The binder covers a mostly helical surface of a WXG100 family type VII secretion target from Nocardia, where nonpolar side chains and glycines lie alongside charged residues. It is a helical minibinder of 92 residues.

Target sequence: MSDFGVNPEALRATQPRFVSASDRVKAAAADLRRVIEAEGTCWGTDKIGQSFAKDYVPGADDGLKGTDGLAKVLTNLGESVVIIADKVQAQDQSTADRVNQIRP

Starting binder sequence: QELTLAEKVKKLSNLSKSLKDSDNPKETLSQIIEESNEILDQAEYQIEKLKKIIKKNGGPKKIILYLITFINNNIGIYKIEAEIESISEILQ

This is the structural model for those sequences.
């Protein structure tokens, strides 16, 4: 028995996987932050260290924002697929109800 | 070059918008499910690549450079946020 044709339950069932992916991105972002913080200001305050920091600090910030954004997107996709599935189910039920009510 | 994650999310948004006017709503829903699973497969793949980049012993600058390149080439994050808001419009 494998009649899993197209239905809103199959779409709704993807939500936990989106949430899991989001959590894994958040964990990776936390690991990235630990790597960044472990390096800290190890480059010193001389000219060579300051030159390195000018490129590195903005790049680290952009990378963290990007990974945070990805986690947010995955969570929001999980919410959206449930909402789509609920609307499809409501449309199917509303069509059936209208046929029953309109019957002459 | 295949579709980026952002481009796949945009495709999902367009499918979701078309659902109301679809001549074949079951086929459209099937495409939405398929695209959702493809987005998940690609996201999970990209997460594993990200974890490998973070784990590499090349120093923080190399990790950040790979991460920036990964994000820019594969995710397109600002476009994805706009597409999610479009998907939510189906609820109207």
């Amino acid at each position: 028995m494998s009649d899993f044709g197209v239905n809103p339950e199959a779409l709704r069932a993807t939500q936990p996987r989106f949430v899991s992916a989001s959590d894994r991105v958040k964990a990776a972002a936390a690991d990235l932050r630990r790597v960044i913080e472990a390096e800290g200001t190890c480059w010193g305050t001389d000219k060579i260290g300051q030159s390195f920091a000018k490129d590195y600090v903005p790049g680290a910030d952009d990378g963290l924002k990007g990974t945070d954004g990805l986690a947010k997107v995955l969570t929001n996709l999980g919410e959206s697929v449930v909402i789509i599935a609920d609307k499809v189910q409501a449309q199917d039920q509303s069509t059936a109800d209208r046929v029953n009510q309109i019957r002459p | 070059q295949e579709l980026t994650l952002a481009e796949k999310v945009k495709k999902l948004s367009n499918l979701s918008k078309s659902l109301k006017d679809s001549d074949n709503p079951k086929e459209t829903l099937s495409q939405i499910i398929e695209e959702s699973n493809e987005i998940l497969d690609q996201a999970e793949y990209q997460i594993e690549k990200l974890k490998k980049i973070i784990k590499k012993n090349g120093g923080p600058k190399k990790i950040i450079l790979y991460l920036i390149t990964f994000i820019n080439n594969n995710i397109g994050i600002y476009k994805i946020e706009a597409e999610i808001e479009s998907i939510s419009e189906i609820l109207q």

Every structure here is predicted, and every binding outcome is computed from those structures rather than measured. Each mutant is compared with the parent sequence, meaning the best design so far.

## Position 36

Problem: Classify the effect of S36A on binding as increased, decreased, or unchanged.

Solution: Decreased, in the prediction. Ser36, in binder helix 2, rests against target Phe18, whereas alanine finds no steady partner. The binder shifts, and its Val9 and Leu29 lose contacts, so the cost may lie in how the whole binder sits.

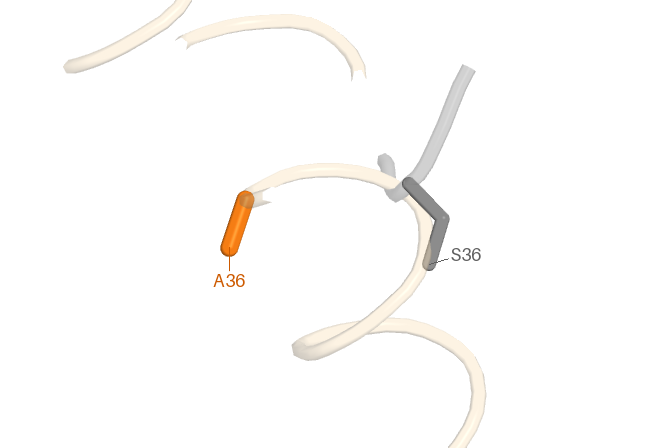
S36A, with the old binder laid onto the new pose and no target residue near enough to draw; close-ups show old side chains gray, new ones orange and target residues blue. The close-ups each come from a single predicted structure, whose polar contacts are dashed; only those that persist from model to model count as bonds in the text.

## Position 50

Problem: L50Y: keep or toss, binding-wise?

Solution: Toss; predicted binding worsens. Leu50, in binder helix 2, sits against target Ala28. Tyrosine may be too bulky there, although the mutant cannot be placed reliably enough to tell.

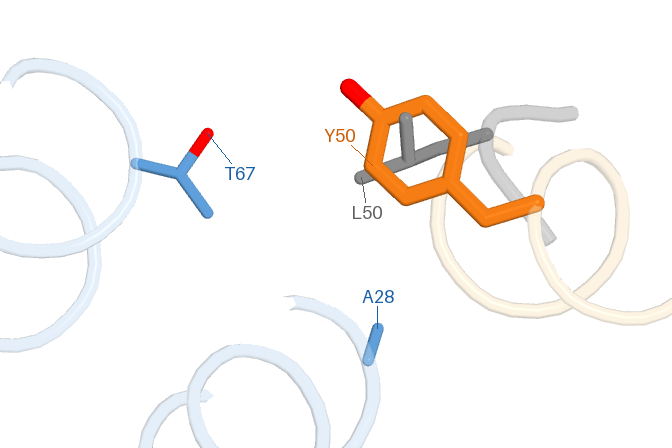
L50Y with target Ala28 and Thr67.

## Positions 48 and 64

Problem: Does E48D+I64V do anything to binding at all?

Solution: Yes, it strengthens predicted binding, and both mutations enter the parent sequence. In binder helix 2, Asp48 retains the salt bridge to target Arg24. In helix 3, Val64 still meets target Tyr56 and Gly59 but gives up isoleucine's contacts with Ile36 and Ala60. Shorter side chains may fit more comfortably, but neither mutation can be credited alone.

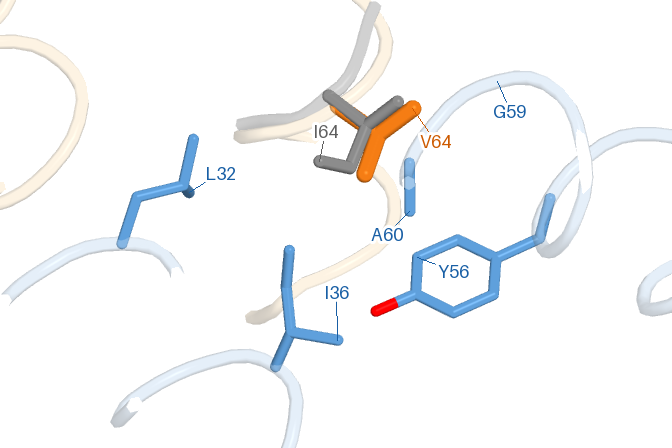
I64V with target Leu32, Ile36, Tyr56, Gly59 and Ala60.

## Position 77

Problem: Is binding preserved, improved, or reduced following I77R?

Solution: Reduced, as modelled. Ile77, in binder helix 4, leans on target Leu70, while arginine makes no lasting contact. A charged group probably suits this nonpolar patch poorly, and new contacts between binder Lys61 and target Tyr56 do not compensate.

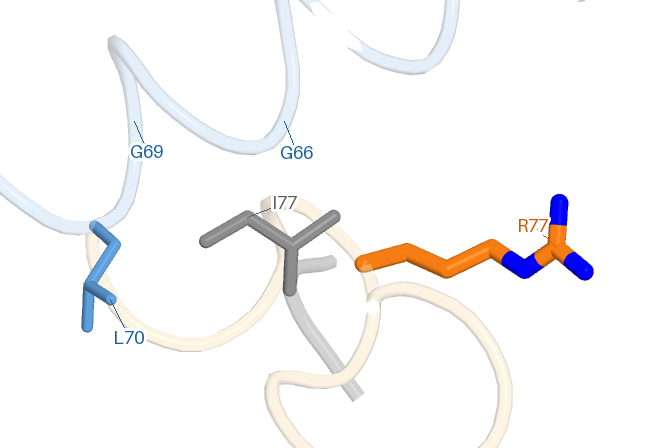
I77R with target Gly66, Gly69 and Leu70.

## Position 68

Problem: Would you say I68N pushes affinity up or down?

Solution: Up, by prediction, so it joins the parent sequence. Ile68, in binder helix 3, lies against target Gly59, which asparagine only grazes. The contacts do not explain the gain, though a polar side chain may be better suited to a partly exposed site.

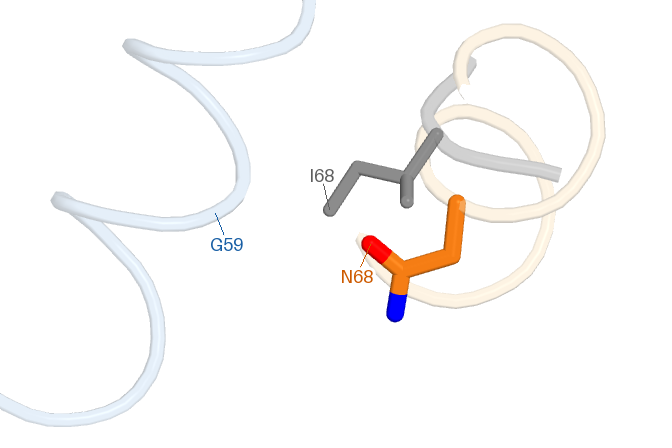
I68N with target Gly59.

## Positions 5 and 44

Problem: Evaluate L5V+E44P: better binder, worse binder, or equivalent?

Solution: A far worse binder is predicted, with no reliable placement on the target. In the parent sequence, Leu5 in helix 1 brushes target Leu70, and Glu44 in helix 2 forms a salt bridge with target Arg17. Proline disrupts helical hydrogen bonding and is the likelier culprit, but its effect is not isolated.

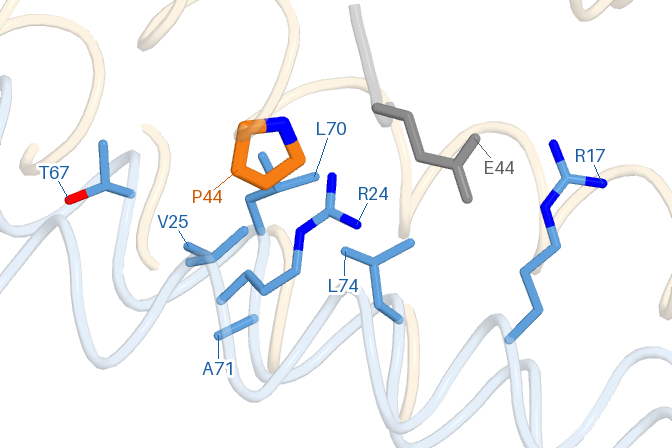
E44P laid onto the earlier design's pose, with target residues including Arg17, Arg24 and Leu70.

## Position 44

Problem: Classify binding after E44D as increased, decreased, or unchanged.

Solution: Essentially unchanged in the prediction, so Glu44 stays. Binder Asp44 keeps the salt bridge to target Arg17 and adds another to Arg24, but no longer packs against Arg17. Exposed charge pairs compete with water, which may limit their value.

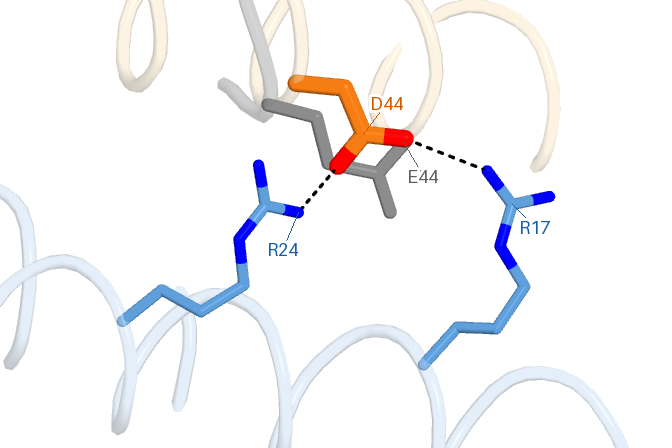
E44D with target Arg17 and Arg24.

## Positions 30 and 33

Problem: S30W+I33F: keep or toss?

Solution: Toss; predicted binding worsens greatly. In binder helix 2, Trp30 meets target Val6 as serine does. Binder Phe33 retains target Ala10 and Leu11 and adds Val6 and Thr14. These contacts do not explain the drop; one or both rings may crowd the interface.

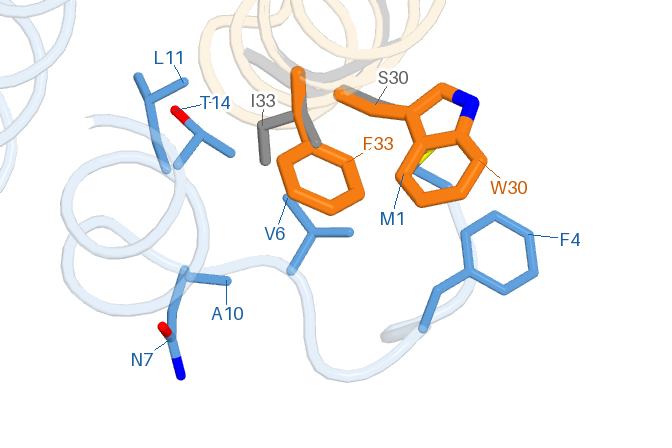
S30W+I33F with target residues including Val6, Ala10, Leu11 and Thr14.

## Position 16

Problem: Does S16L do anything to binding?

Solution: Yes, it weakens computed binding. Leucine in binder helix 1 settles against target Ile84, which serine only skims. Elsewhere, contacts with target Asn7, Phe18 and Lys65 disappear, while binder Asn68 gains hydrogen bonds to the target backbone. The local gain may come at the expense of the wider fit.

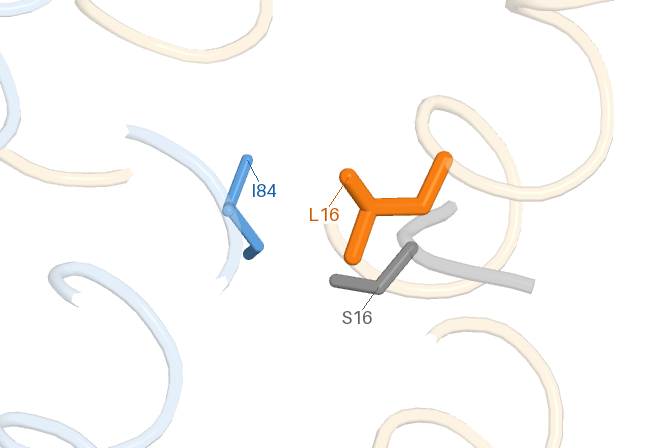
S16L with target Ile84.

## Position 71

Problem: Is binding preserved, improved, or reduced following I71F?

Solution: Improved, in the prediction, and the mutation is carried forward. Ile71, in binder helix 3, contacts target Asp62 and Gly63, whereas phenylalanine lies on Gly66, Thr67 and Leu70. Glycine leaves room on a helix surface, and a flat ring plausibly fills it while reaching the nearby leucine. The gain comes despite lost contacts elsewhere, including binder Ser36 with target Phe18.

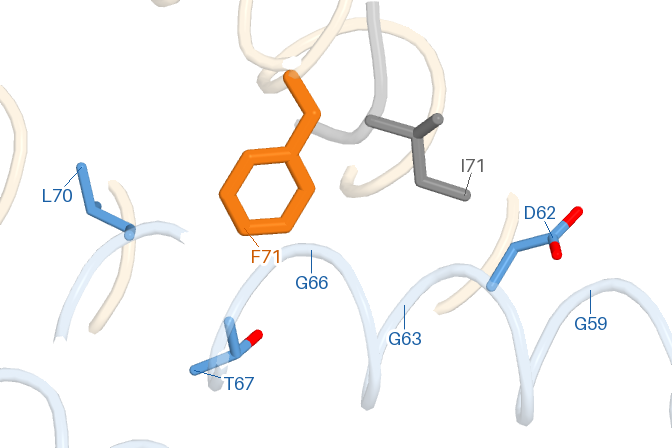
I71F with target Gly59, Asp62, Gly63, Gly66, Thr67 and Leu70.

## Positions 12 and 26

Problem: In your opinion, does L12Y+K26E push affinity up or down?

Solution: Down, as computed. Binder Leu12 (helix 1) and Lys26 (helix 2) scarcely reach target Leu77 and Val6, respectively. The new Tyr12 contacts target Val73 and Asn76 and hydrogen-bonds to the backbone of Val73 and Leu77, while binder Glu26 meets target Phe4. The binder sits differently, so these contacts may belong to a less favorable arrangement.

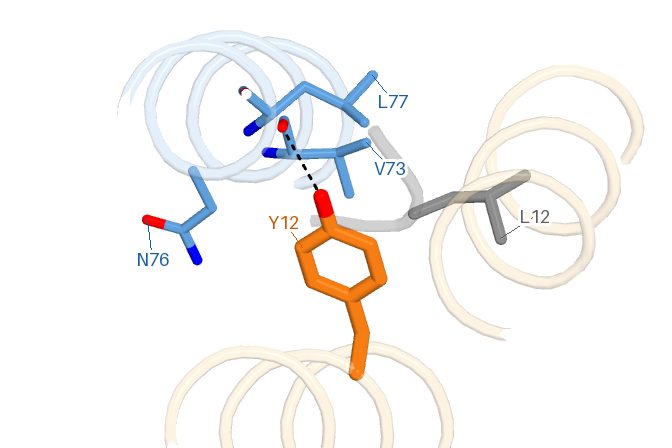
L12Y with target Val73, Asn76 and Leu77, the old binder laid onto the new pose.

## Positions 12 and 25

Problem: Evaluate L12Y+P25K: better, worse, or equivalent?

Solution: About equivalent in predicted binding, so neither is kept. Binder Tyr12 now lies against target Leu77, Ser80 and Val81 and hydrogen-bonds to Ser80. Binder position 25, in helix 2, has no steady partner either way. Binder Phe71 and Ile77 lose target Leu70, perhaps cancelling the gains. Tyrosine's contacts evidently depend on the accompanying mutation.

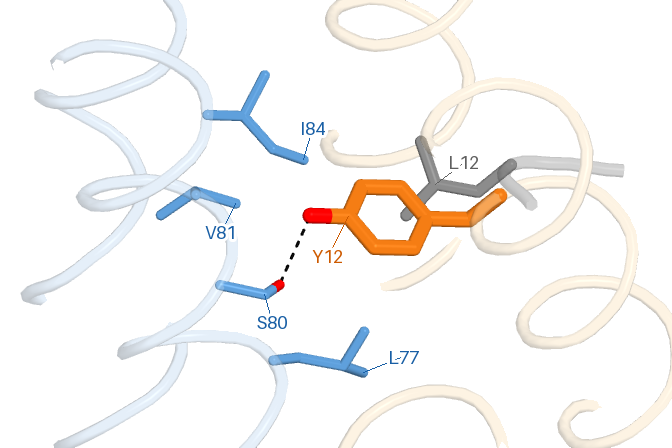
L12Y with target Leu77, Ser80, Val81 and Ile84.

## Position 50 again

Problem: Classify the effect of L50P on binding as increased, decreased, or unchanged.

Solution: Sharply decreased, by prediction. Proline loses leucine's contact with target Ala28, and binder Ile54, a turn away, loses target Ala28 and Asp31. This suggests a distorted helix 2. Since tyrosine also fares poorly, both size and helix compatibility seem to matter here.

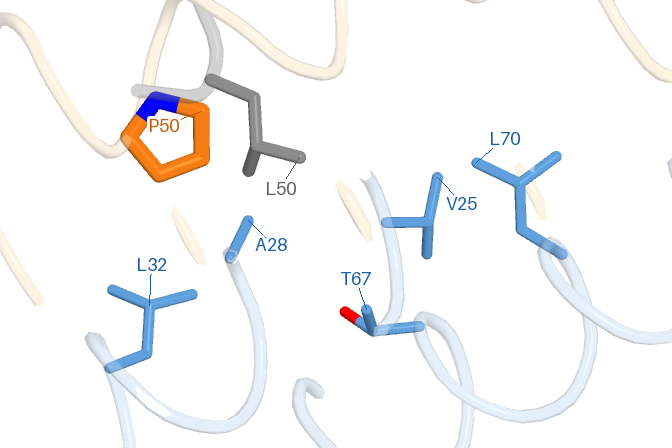
L50P with target Val25, Ala28, Leu32, Thr67 and Leu70.

## Position 55

Problem: K55G: keep or toss, binding-wise?

Solution: Either; predicted binding hardly moves, and the parent sequence stands. Neither lysine nor glycine at this site in binder helix 2 steadily engages the target, which probably explains the tolerance.

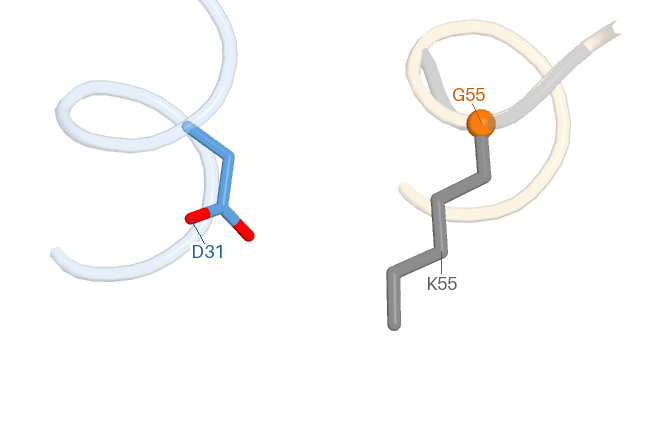
K55G with target Asp31.

## Position 51

Problem: Does K51E do anything to binding at all?

Solution: Not really; it is predicted to be neutral and is not kept. Lys51, in binder helix 2, sits near the similarly charged target Arg24. Glutamate turns this into a salt bridge, but binder Asp48 loses its own bridge to that arginine, so the acids appear simply to trade roles.

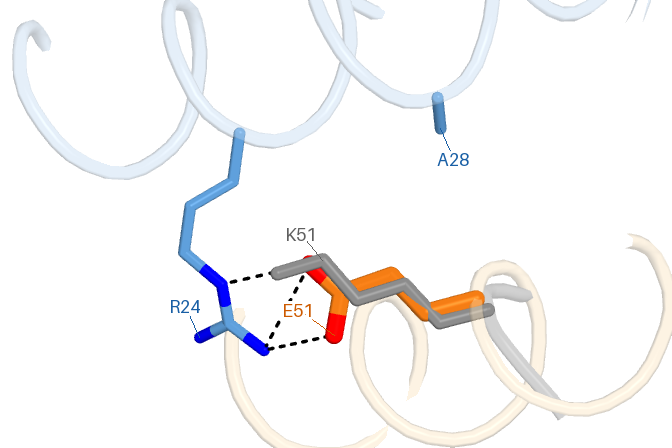
K51E with target Arg24 and Ala28.

## Position 80

Problem: Is binding preserved, improved, or reduced following I80L?

Solution: Preserved, as modelled, and Ile80 stays. Leucine in binder helix 4 retains target Val73 and also reaches Leu70. The side chains are alike in size and oiliness, and this patch seems to accept either.

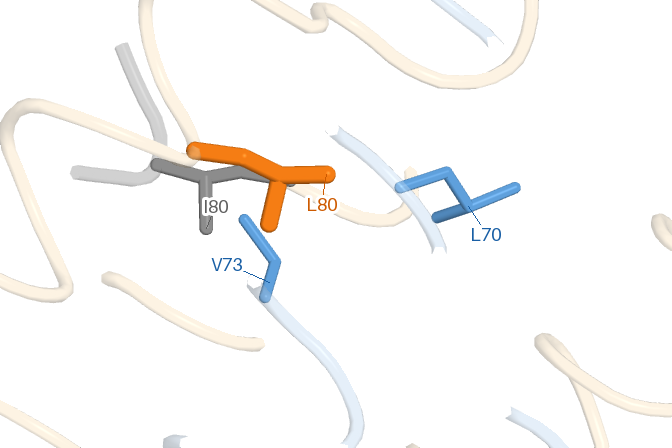
I80L with target Leu70 and Val73.

## Position 44 again

Problem: Would you expect E44K to push affinity up or down?

Solution: Neither direction, the prediction suggests, so Glu44 remains. Lysine forfeits the salt bridge to target Arg17 and finds no steady replacement. That bridge may be dispensable, but the binder also adopts a different pose, which clouds the comparison.

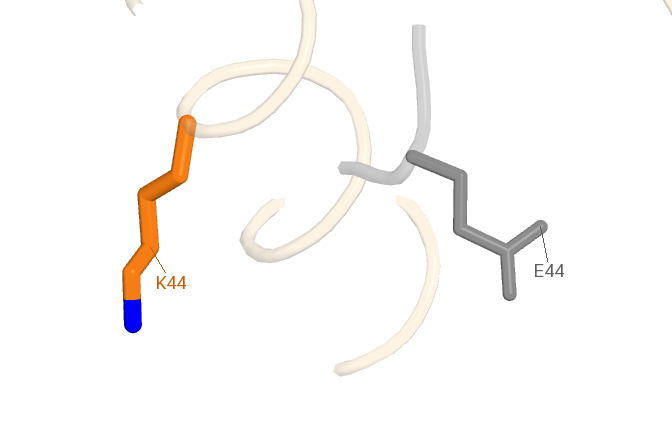
E44K, with the old binder laid onto the new pose and no target residue near enough to draw.

## What the target favors

The best design carries E48D+I64V+I68N+I71F. It is predicted to bind far better than the starting binder, and its interface is modelled with confidence.

Final binder sequence: QELTLAEKVKKLSNLSKSLKDSDNPKETLSQIIEESNEILDQAEYQIDKLKKIIKKNGGPKKIVLYLNTFFNNNIGIYKIEAEIESISEILQ

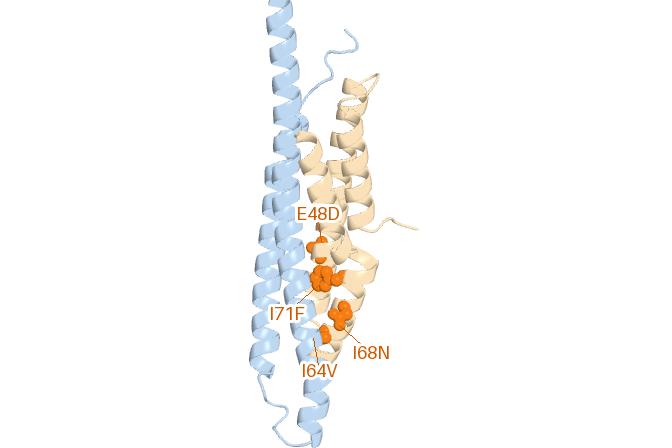
The whole final complex, with the target pale blue, the binder pale orange and side chains that differ from the start as orange spheres.

The predictions favor a long, largely aliphatic binding face. Binder Leu29, Ile32 and Ile33 cover the region around target Val6 and Leu11, and binder Ile39 and Leu40 meet target Phe18. Binder Ile47, Leu50 and Ile54 follow the target helix from Ala21 to Leu32. Binder Val9, Ile77, Ile80 and Ile84 cover target Leu70, Val73 and Leu77, while binder Leu91 reaches target Ile83 and Lys87.

Along the target's glycine-rich stretch from Gly59 to Gly66, the predictions favor an aromatic ring at binder position 71 and a polar asparagine at 68. Valine at 64 is supported only together with Asp48. Binder Asp41, Glu44 and Asp48 complement target Arg17 and Arg24, but adding or swapping salt bridges there brings no clear computed benefit.

The predictions argue against proline in the middle of binder helix 2, tyrosine at 50, arginine at 77, alanine at 36, leucine at 16, and paired large aromatics at 30 and 33. Added contacts alone are a poor guide, so judge each new side chain by what happens to the fit of the whole interface.